Designing a Minibinder Against a Hemerythrin-Like Protein

A proline set within a helix marked the site chosen on the target, a hemerythrin-like domain-containing protein from Burkholderiales. Around it lay valines, a leucine and several charged side chains.

Target sequence: MEPDSPEADDAVVMLVAQHRRLEELLRRLTGAEAEDRRREALQEAGDELALHLLAEERVFYPAVAGASTEDVLLESLEEHLALKRLVADLLVMDPADTTFGAKAHVLQEQCEHHHEEEEEHLFPKVVLLLPQAHRLDLGREMLREQGRLRRDGAPREALRGQTDAAEPLRAD

The starting design, an 80-residue minibinder, met this surface with its second and fourth helices.

Starting sequence: DDALVRFIELLQESDNPLLRIVGRQLERRAERLGPESVRQMKAVVEAADDNIDSDPEEVDELVQAALAILIRAEDDDDDR

Computed backbone of the complex, before any changes:
Amino acid sequence: MEPDSPEADDAVVMLVAQHRRLEELLRRLTGAEAEDRRREALQEAGDELALHLLAEERVFYPAVAGASTEDVLLESLEEHLALKRLVADLLVMDPADTTFGAKAHVLQEQCEHHHEEEEEHLFPKVVLLLPQAHRLDLGREMLREQGRLRRDGAPREALRGQTDAAEPLRAD
Amino acid sequence: DDALVRFIELLQESDNPLLRIVGRQLERRAERLGPESVRQMKAVVEAADDNIDSDPEEVDELVQAALAILIRAEDDDDDR
Repeated sequence: MEPDSPEADDAVVMLVAQHRRLEELLRRLTGAEAEDRRREALQEAGDELALHLLAEERVFYPAVAGASTEDVLLESLEEHLALKRLVADLLVMDPADTTFGAKAHVLQEQCEHHHEEEEEHLFPKVVLLLPQAHRLDLGREMLREQGRLRRDGAPREALRGQTDAAEPLRAD
Repeated sequence: DDALVRFIELLQESDNPLLRIVGRQLERRAERLGPESVRQMKAVVEAADDNIDSDPEEVDELVQAALAILIRAEDDDDDR
């Protein structure tokens, strides 16, 4: 029932589910002590984070940009930059580095803050602005973009080239 | 109000993230609602008592009505 539900394709429903999965992946990363487990957890969290952030930047944010969302979206894009920088740093660090755990914990905290900001200030406005049929179409478009990125392989590596400045907000 | 508290709990325990979003918004904002917004929200709660979980269109209507009240009430407070 749940996998075939129209609600599963709703962009907001999809993004909230991705937030919860990312938070779980980041708990596994911060809880890992062995180098192999840190490396594996970082790759998995980094890939999922890249898919999530890039689908928001390329599909979701442009579709919901407007007068009432602009300030929240600009802040969200700066938060994306901070997350990308942390992931990029962790990807080139030795997992045995004495600061790896601290940086992973900062990534976890900033990701949780970003999710909380979106769920409190962005998503309620989006739900009010867009009819469910439009959110379903948007969710399907996000899923297609994430599938494309996944087929390209190692989506976490795309973040390493995106650490200079926040993505500009594009309106549809 | 005890009915409002139970409604918030019902929403936040839902498998539907849209209903959880409404529940979180209501929990954070309910005590700041003016009397008209409280009356409007109680009407939304009363309409939902019958059988909200069986009809996706009814869920969307509830979500839209509740968020409209909660977001517009915040804008009105800023003006006052």

Every structure and effect on binding described here was predicted by computation, not measured. Each mutant was made from the best design so far and compared with it.

Mutant 1. Leu18→Glu, Ile21→Leu and Gln25→Asn altered the binder's second helix. Leu18 had rested on target Val12 and Val13, Ile21 and Gln25 had touched target Pro124, and Gln25 had hydrogen-bonded to the backbone of target Glu120. With these mutations, the binder was expected to bind far less tightly, and they were dropped. No reliable bound structure emerged. Placing a charge against valines was a plausible cause, though the three effects could not be separated.

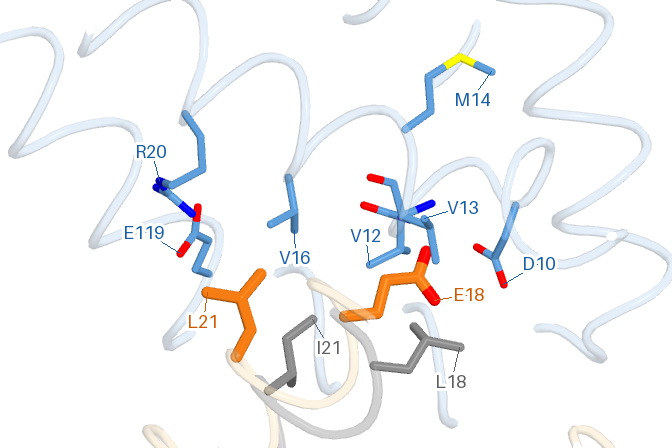
Leu18→Glu and Ile21→Leu overlaid on the earlier pose, with old side chains gray, new ones orange, and target residues, including Val12, Val13 and Val16, blue. Each close-up shows one of several predicted models, with close polar atoms joined by dashes; some don't hold up in repeat predictions, and the text doesn't count them.

Mutant 2. Gln64→Gly changed a fourth-helix residue that had hydrogen-bonded to the backbone of target Val127. The mutation was a predicted loss for binding and was set aside. Gly64 only grazed target Leu128. The missing hydrogen bond probably mattered, and glycine's flexibility may also have loosened the helix.

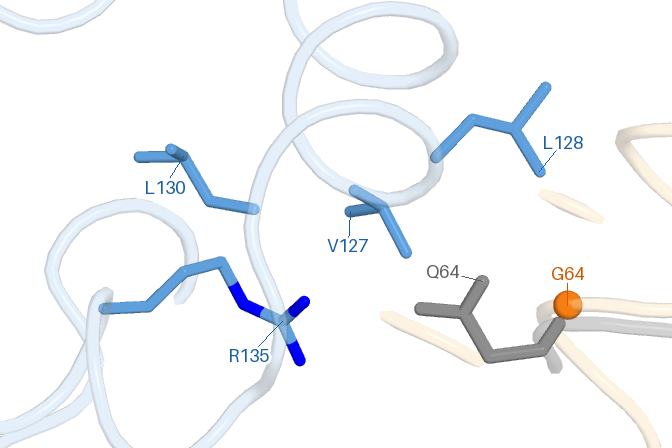
Gln64→Gly beside target Val127 and Leu128.

Mutant 3. Ile71→Val shortened a fourth-helix side chain that had lain against target Pro124, Lys125 and Leu128. Carrying this mutation, the binder was predicted to underperform the starting design, which was retained. Val71 reached only Leu128, suggesting that, in this setting, isoleucine's extra carbon was needed to span the patch.

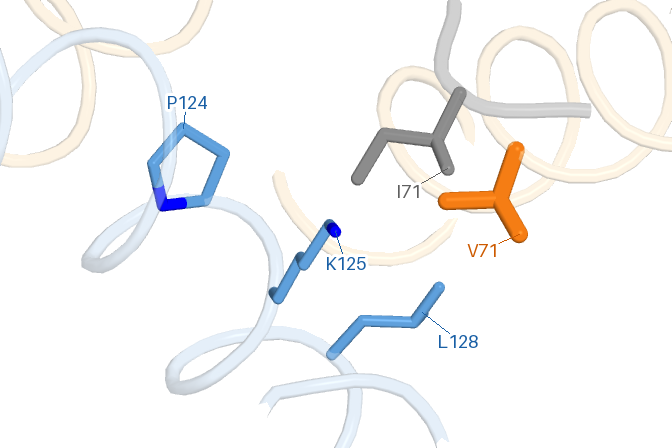
Ile71→Val beside target Pro124, Lys125 and Leu128.

Mutant 4. Pro17→Leu replaced the residue that began the binder's second helix and touched target Val13 and Val16. The mutant was expected to bind far less avidly than the best design so far and was discarded. It could not be placed on the target with confidence. Proline's compact, rigid ring may have both started the helix and fitted the valines in a way leucine could not.

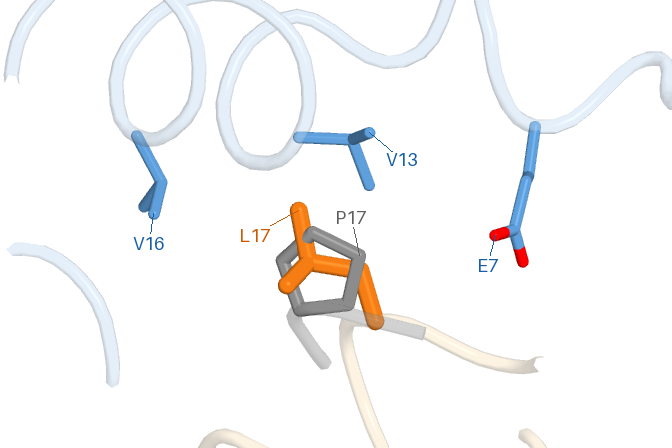
Pro17→Leu near target Glu7, Val13 and Val16.

Mutant 5. Leu18→Tyr, Ala68→Ile and Ile71→Val came together. On the target, Leu18 had contacted Val12 and Val13, Ala68 had brushed Leu128, and Ile71 had covered Pro124, Lys125 and Leu128. With this trio, binding was expected to be much weaker, so the starting design stood. The modelled complex was too uncertain to interpret, although crowding by the larger side chains at binder positions 18 and 68 was one possibility.

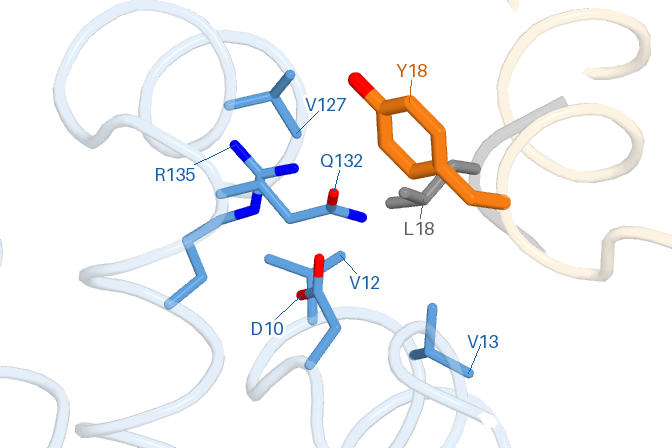
Leu18→Tyr near target Val12, Val13, Val127 and Arg135.

Mutant 6. Asn16→Ser changed the loop before the second helix, while Asp60→Glu and Arg72→Lys changed the fourth helix. Only Asp60 had made steady contact, touching target Gln132 and forming a salt bridge with target Arg135. The combination was a predicted gain for binding, and all three mutations were carried forward. Ser16 hydrogen-bonded to target Glu7, Glu60 kept the salt bridge, and Lys72 made no lasting contact. Binder Pro17 and Leu18 also settled against Glu7, with Leu18 adding a backbone hydrogen bond. In exchange, binder Pro17, Leu18 and Ile21 left target Val16, Val12 and Pro124, respectively. A serine hydroxyl and the free backbone amides at a helix's start suit a carboxylate, so the hold on Glu7 may have explained the gain, but none of these mutations was tested alone.

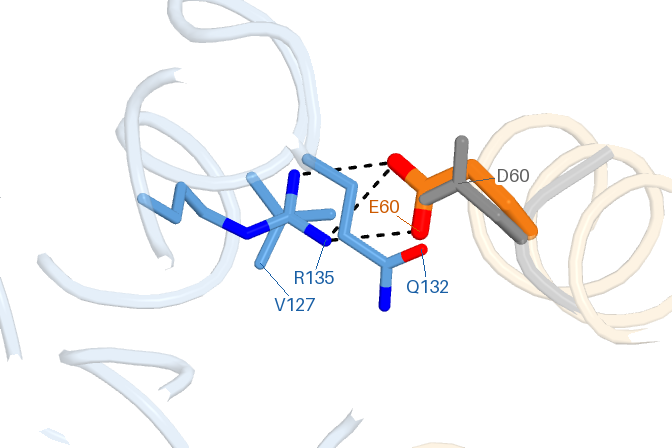
Asp60→Glu beside target Val127, Gln132 and Arg135.

Mutant 7. Leu18→Phe, Arg24→Gly and Arg29→Met all fell in the second helix. Leu18 had touched target Glu7 and Val13, Arg24 had paired with target Glu119 near the like-charged Arg20, and Arg29 had leaned on target Glu120. As long as these mutations were included, the binder was predicted to trail mutant 6, so none was kept. Phe18 retained Val13 and the backbone bond to Glu7 while extending to target Val127 and Arg135. Gly24 had no steady partner, and Met29 moved to target Pro124. The lost salt bridge and rearranged packing may both have contributed.

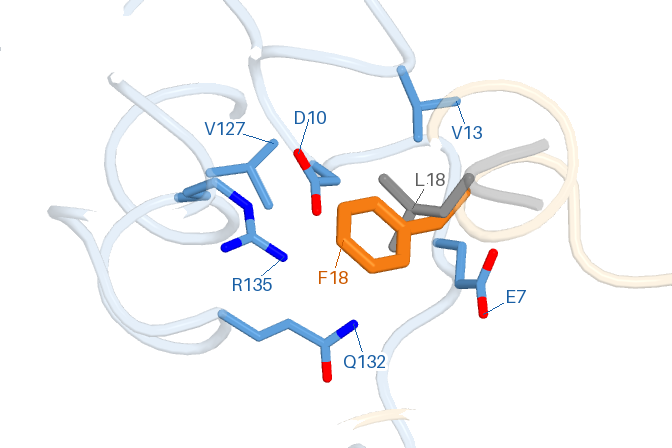
Leu18→Phe among target Glu7, Val13, Val127 and Arg135.

Mutant 8. Ile21→Val trimmed a binder side chain that now lay across target Val13 and Val16. The mutant was expected to bind less avidly than the best design so far, and isoleucine stayed. Val21 touched only Val16, so the likely cost was the nonpolar contact with Val13.

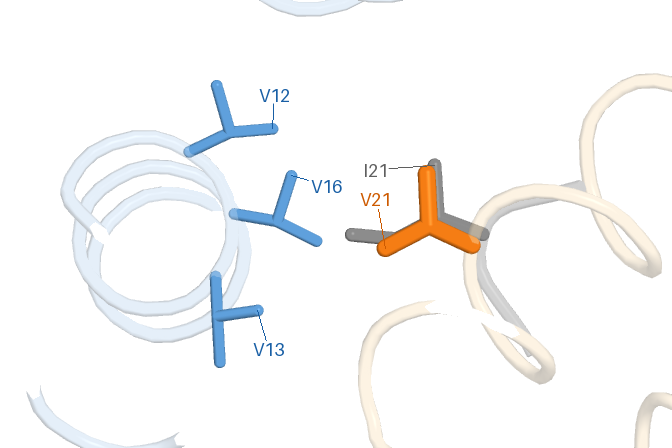
Ile21→Val beside target Val12, Val13 and Val16.

Mutant 9. Ser16→His, Gln64→Glu and Leu67→Met were combined. Ser16 had bonded to target Glu7, Gln64 had bonded to the backbone of target Val127 while touching it and Leu128, and Leu67 had covered target Pro124 and Val127. With these mutations, the binder was expected to bind far less tightly, and they were rejected. His16 still bonded to Glu7, but binder Leu18 lost its hold there. Glu64 disengaged, and Met67 kept only Pro124. Unlike glutamine, charged glutamate cannot donate a hydrogen bond to a backbone carbonyl, which probably accounted for part of the loss.

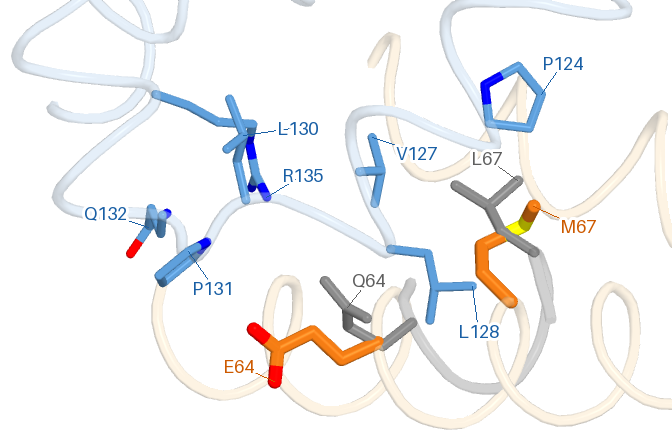
Leu67→Met and Gln64→Glu near target Pro124, Val127 and Leu128.

Mutant 10. Arg29→Ser replaced a binder arginine that had rested on target Glu120. The mutation was a computed loss for binding and was not adopted. Ser29 made no steady contact, and the salt bridges from binder Arg24 and Glu60 to target Glu119 and Arg135 also disappeared. A long, positive side chain beside these glutamates may have helped to orient the whole binder.

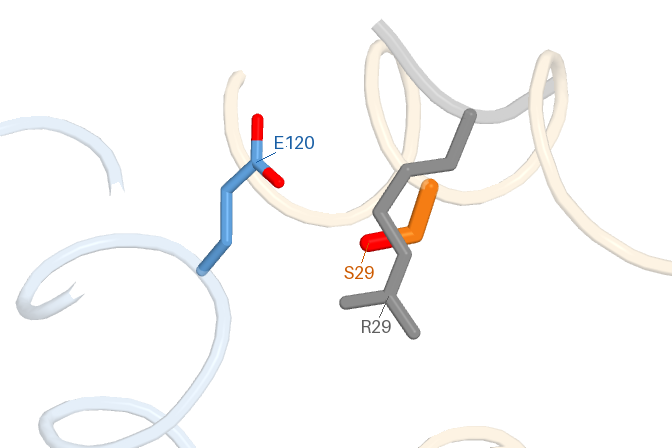
Arg29→Ser beside target Glu120.

Mutant 11. Leu18→Tyr, Arg29→Tyr and Val63→Leu involved both contacting helices. Leu18 had engaged target Glu7 and Val13, Arg29 had touched target Glu120, and Val63 had just reached target Val127. As long as this set was included, the binder was predicted to fall far behind mutant 6, which remained in place. No dependable pose was available to explain the result, though tyrosine at binder position 18 was a suspect shared with mutant 5.

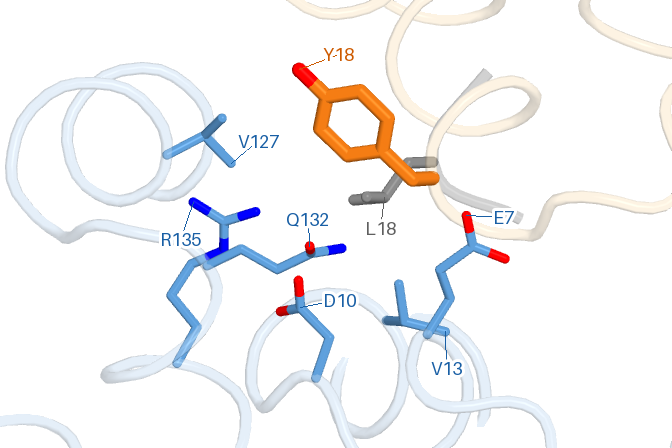
Leu18→Tyr near target Glu7, Val13, Val127 and Arg135.

Mutant 12. Ile71→Val was made in the background of mutant 6, where Ile71 still touched target Pro124, Lys125 and Leu128. This binder was expected to bind more avidly than the best design so far, and the mutation was carried forward. Unlike in mutant 3, Val71 kept all of isoleucine's partners, so the contacts alone did not explain the gain. The intervening mutations may have reseated the binder so that the smaller side chain fitted better.

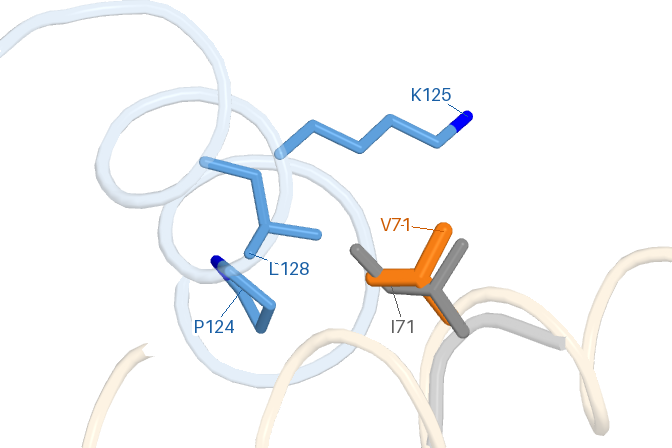
Ile71→Val with target Pro124, Lys125 and Leu128.

Mutant 13. Leu18→Phe was tested alone, replacing the leucine that lay against target Glu7 and Val13. With it, the binder was expected to bind less tightly than mutant 12, so leucine stayed. Phe18 preserved the backbone bond to Glu7 but packed against target Val127 and Arg135 instead. Binder Arg24 lost its salt bridge to target Glu119, and binder Arg28 left target Glu116, suggesting that the ring had displaced the second helix.

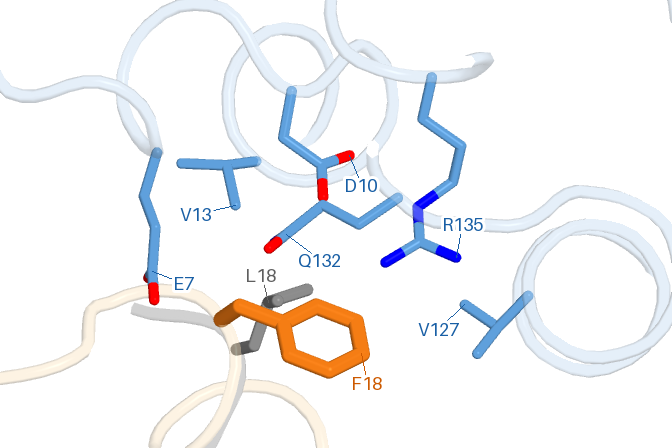
Leu18→Phe near target Glu7, Val13, Val127 and Arg135.

Mutant 14. Ser16→Thr, Glu60→Phe and Leu67→Tyr were introduced together. Ser16 had bonded to target Glu7, Glu60 had paired with target Arg135, and Leu67 had spanned target Pro124, Val127 and Leu128. The set was a large predicted loss for binding and was abandoned. Tyr67 kept the same neighbours, but Thr16 scarcely met Glu7 and Phe60 found no steady partner. The hydrogen bonds from binder Leu18 and Gln64 also vanished. Losing polar anchors on both helices was the likely cause.

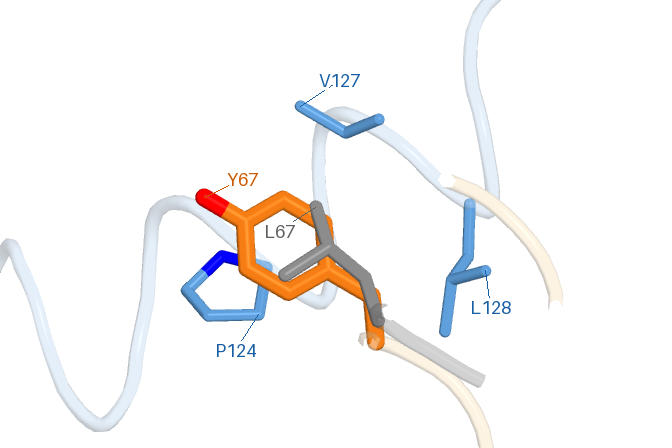
Leu67→Tyr beside target Pro124, Val127 and Leu128.

Mutant 15. Leu18→Tyr was joined by Gln64→Ala and Leu67→Glu. Leu18 had held target Glu7 and Val13, Gln64 had bonded to the backbone of target Val127, and Leu67 had covered target Pro124, Val127 and Leu128. The mutant was expected to bind far less avidly than the best design so far and was not kept. Its position on the target was uncertain. A bulky ring, a deleted amide and a charge facing a nonpolar patch could each have contributed.

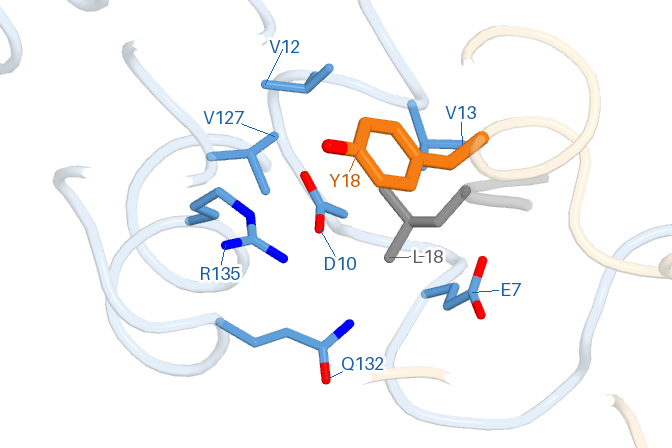
Leu18→Tyr overlaid on the earlier pose, near target Glu7, Val12, Val13 and Val127.

The best design overall was mutant 12, carrying Asn16→Ser, Asp60→Glu, Ile71→Val and Arg72→Lys. It was predicted to bind far better than the starting design, and its interface was modelled with confidence.

Final sequence: DDALVRFIELLQESDSPLLRIVGRQLERRAERLGPESVRQMKAVVEAADDNIDSDPEEVEELVQAALAILVKAEDDDDDR

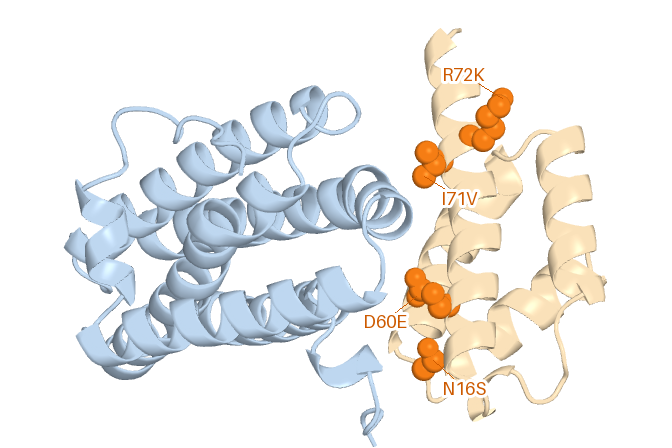
The final complex, with the target pale blue, the binder pale orange, and side chains that differ from the start as orange spheres.

The predictions favored a binder that covered the target's nonpolar patches with moderately sized aliphatic side chains. Binder Pro17, Leu18 and Ile21 served the patch at target Val13 and Val16, while binder Leu67, Ala68 and Val71 served the one at target Pro124, Val127 and Leu128. Valine was preferred at position 71 only once the mutations of mutant 6 were present.

Around these patches, the favored design offered matching polar groups. Binder Ser16 and the Leu18 backbone held target Glu7, binder Gln64 bonded to the backbone of target Val127, and binder Glu60 paired with target Arg135. Binder Arg24, Arg28, Arg29 and Arg32 faced target Glu119 and Glu120, and binder Glu74 bonded to target His121, although positions 28, 32 and 74 were never varied.

Single mutations in the binder argued against leucine at 17, phenylalanine at 18, valine at 21, serine at 29 and glycine at 64. Less directly, predictions for the combined mutants argued against tyrosine at 18, placing a charge at 18 or 67, and giving up the salt bridges at 24 and 60.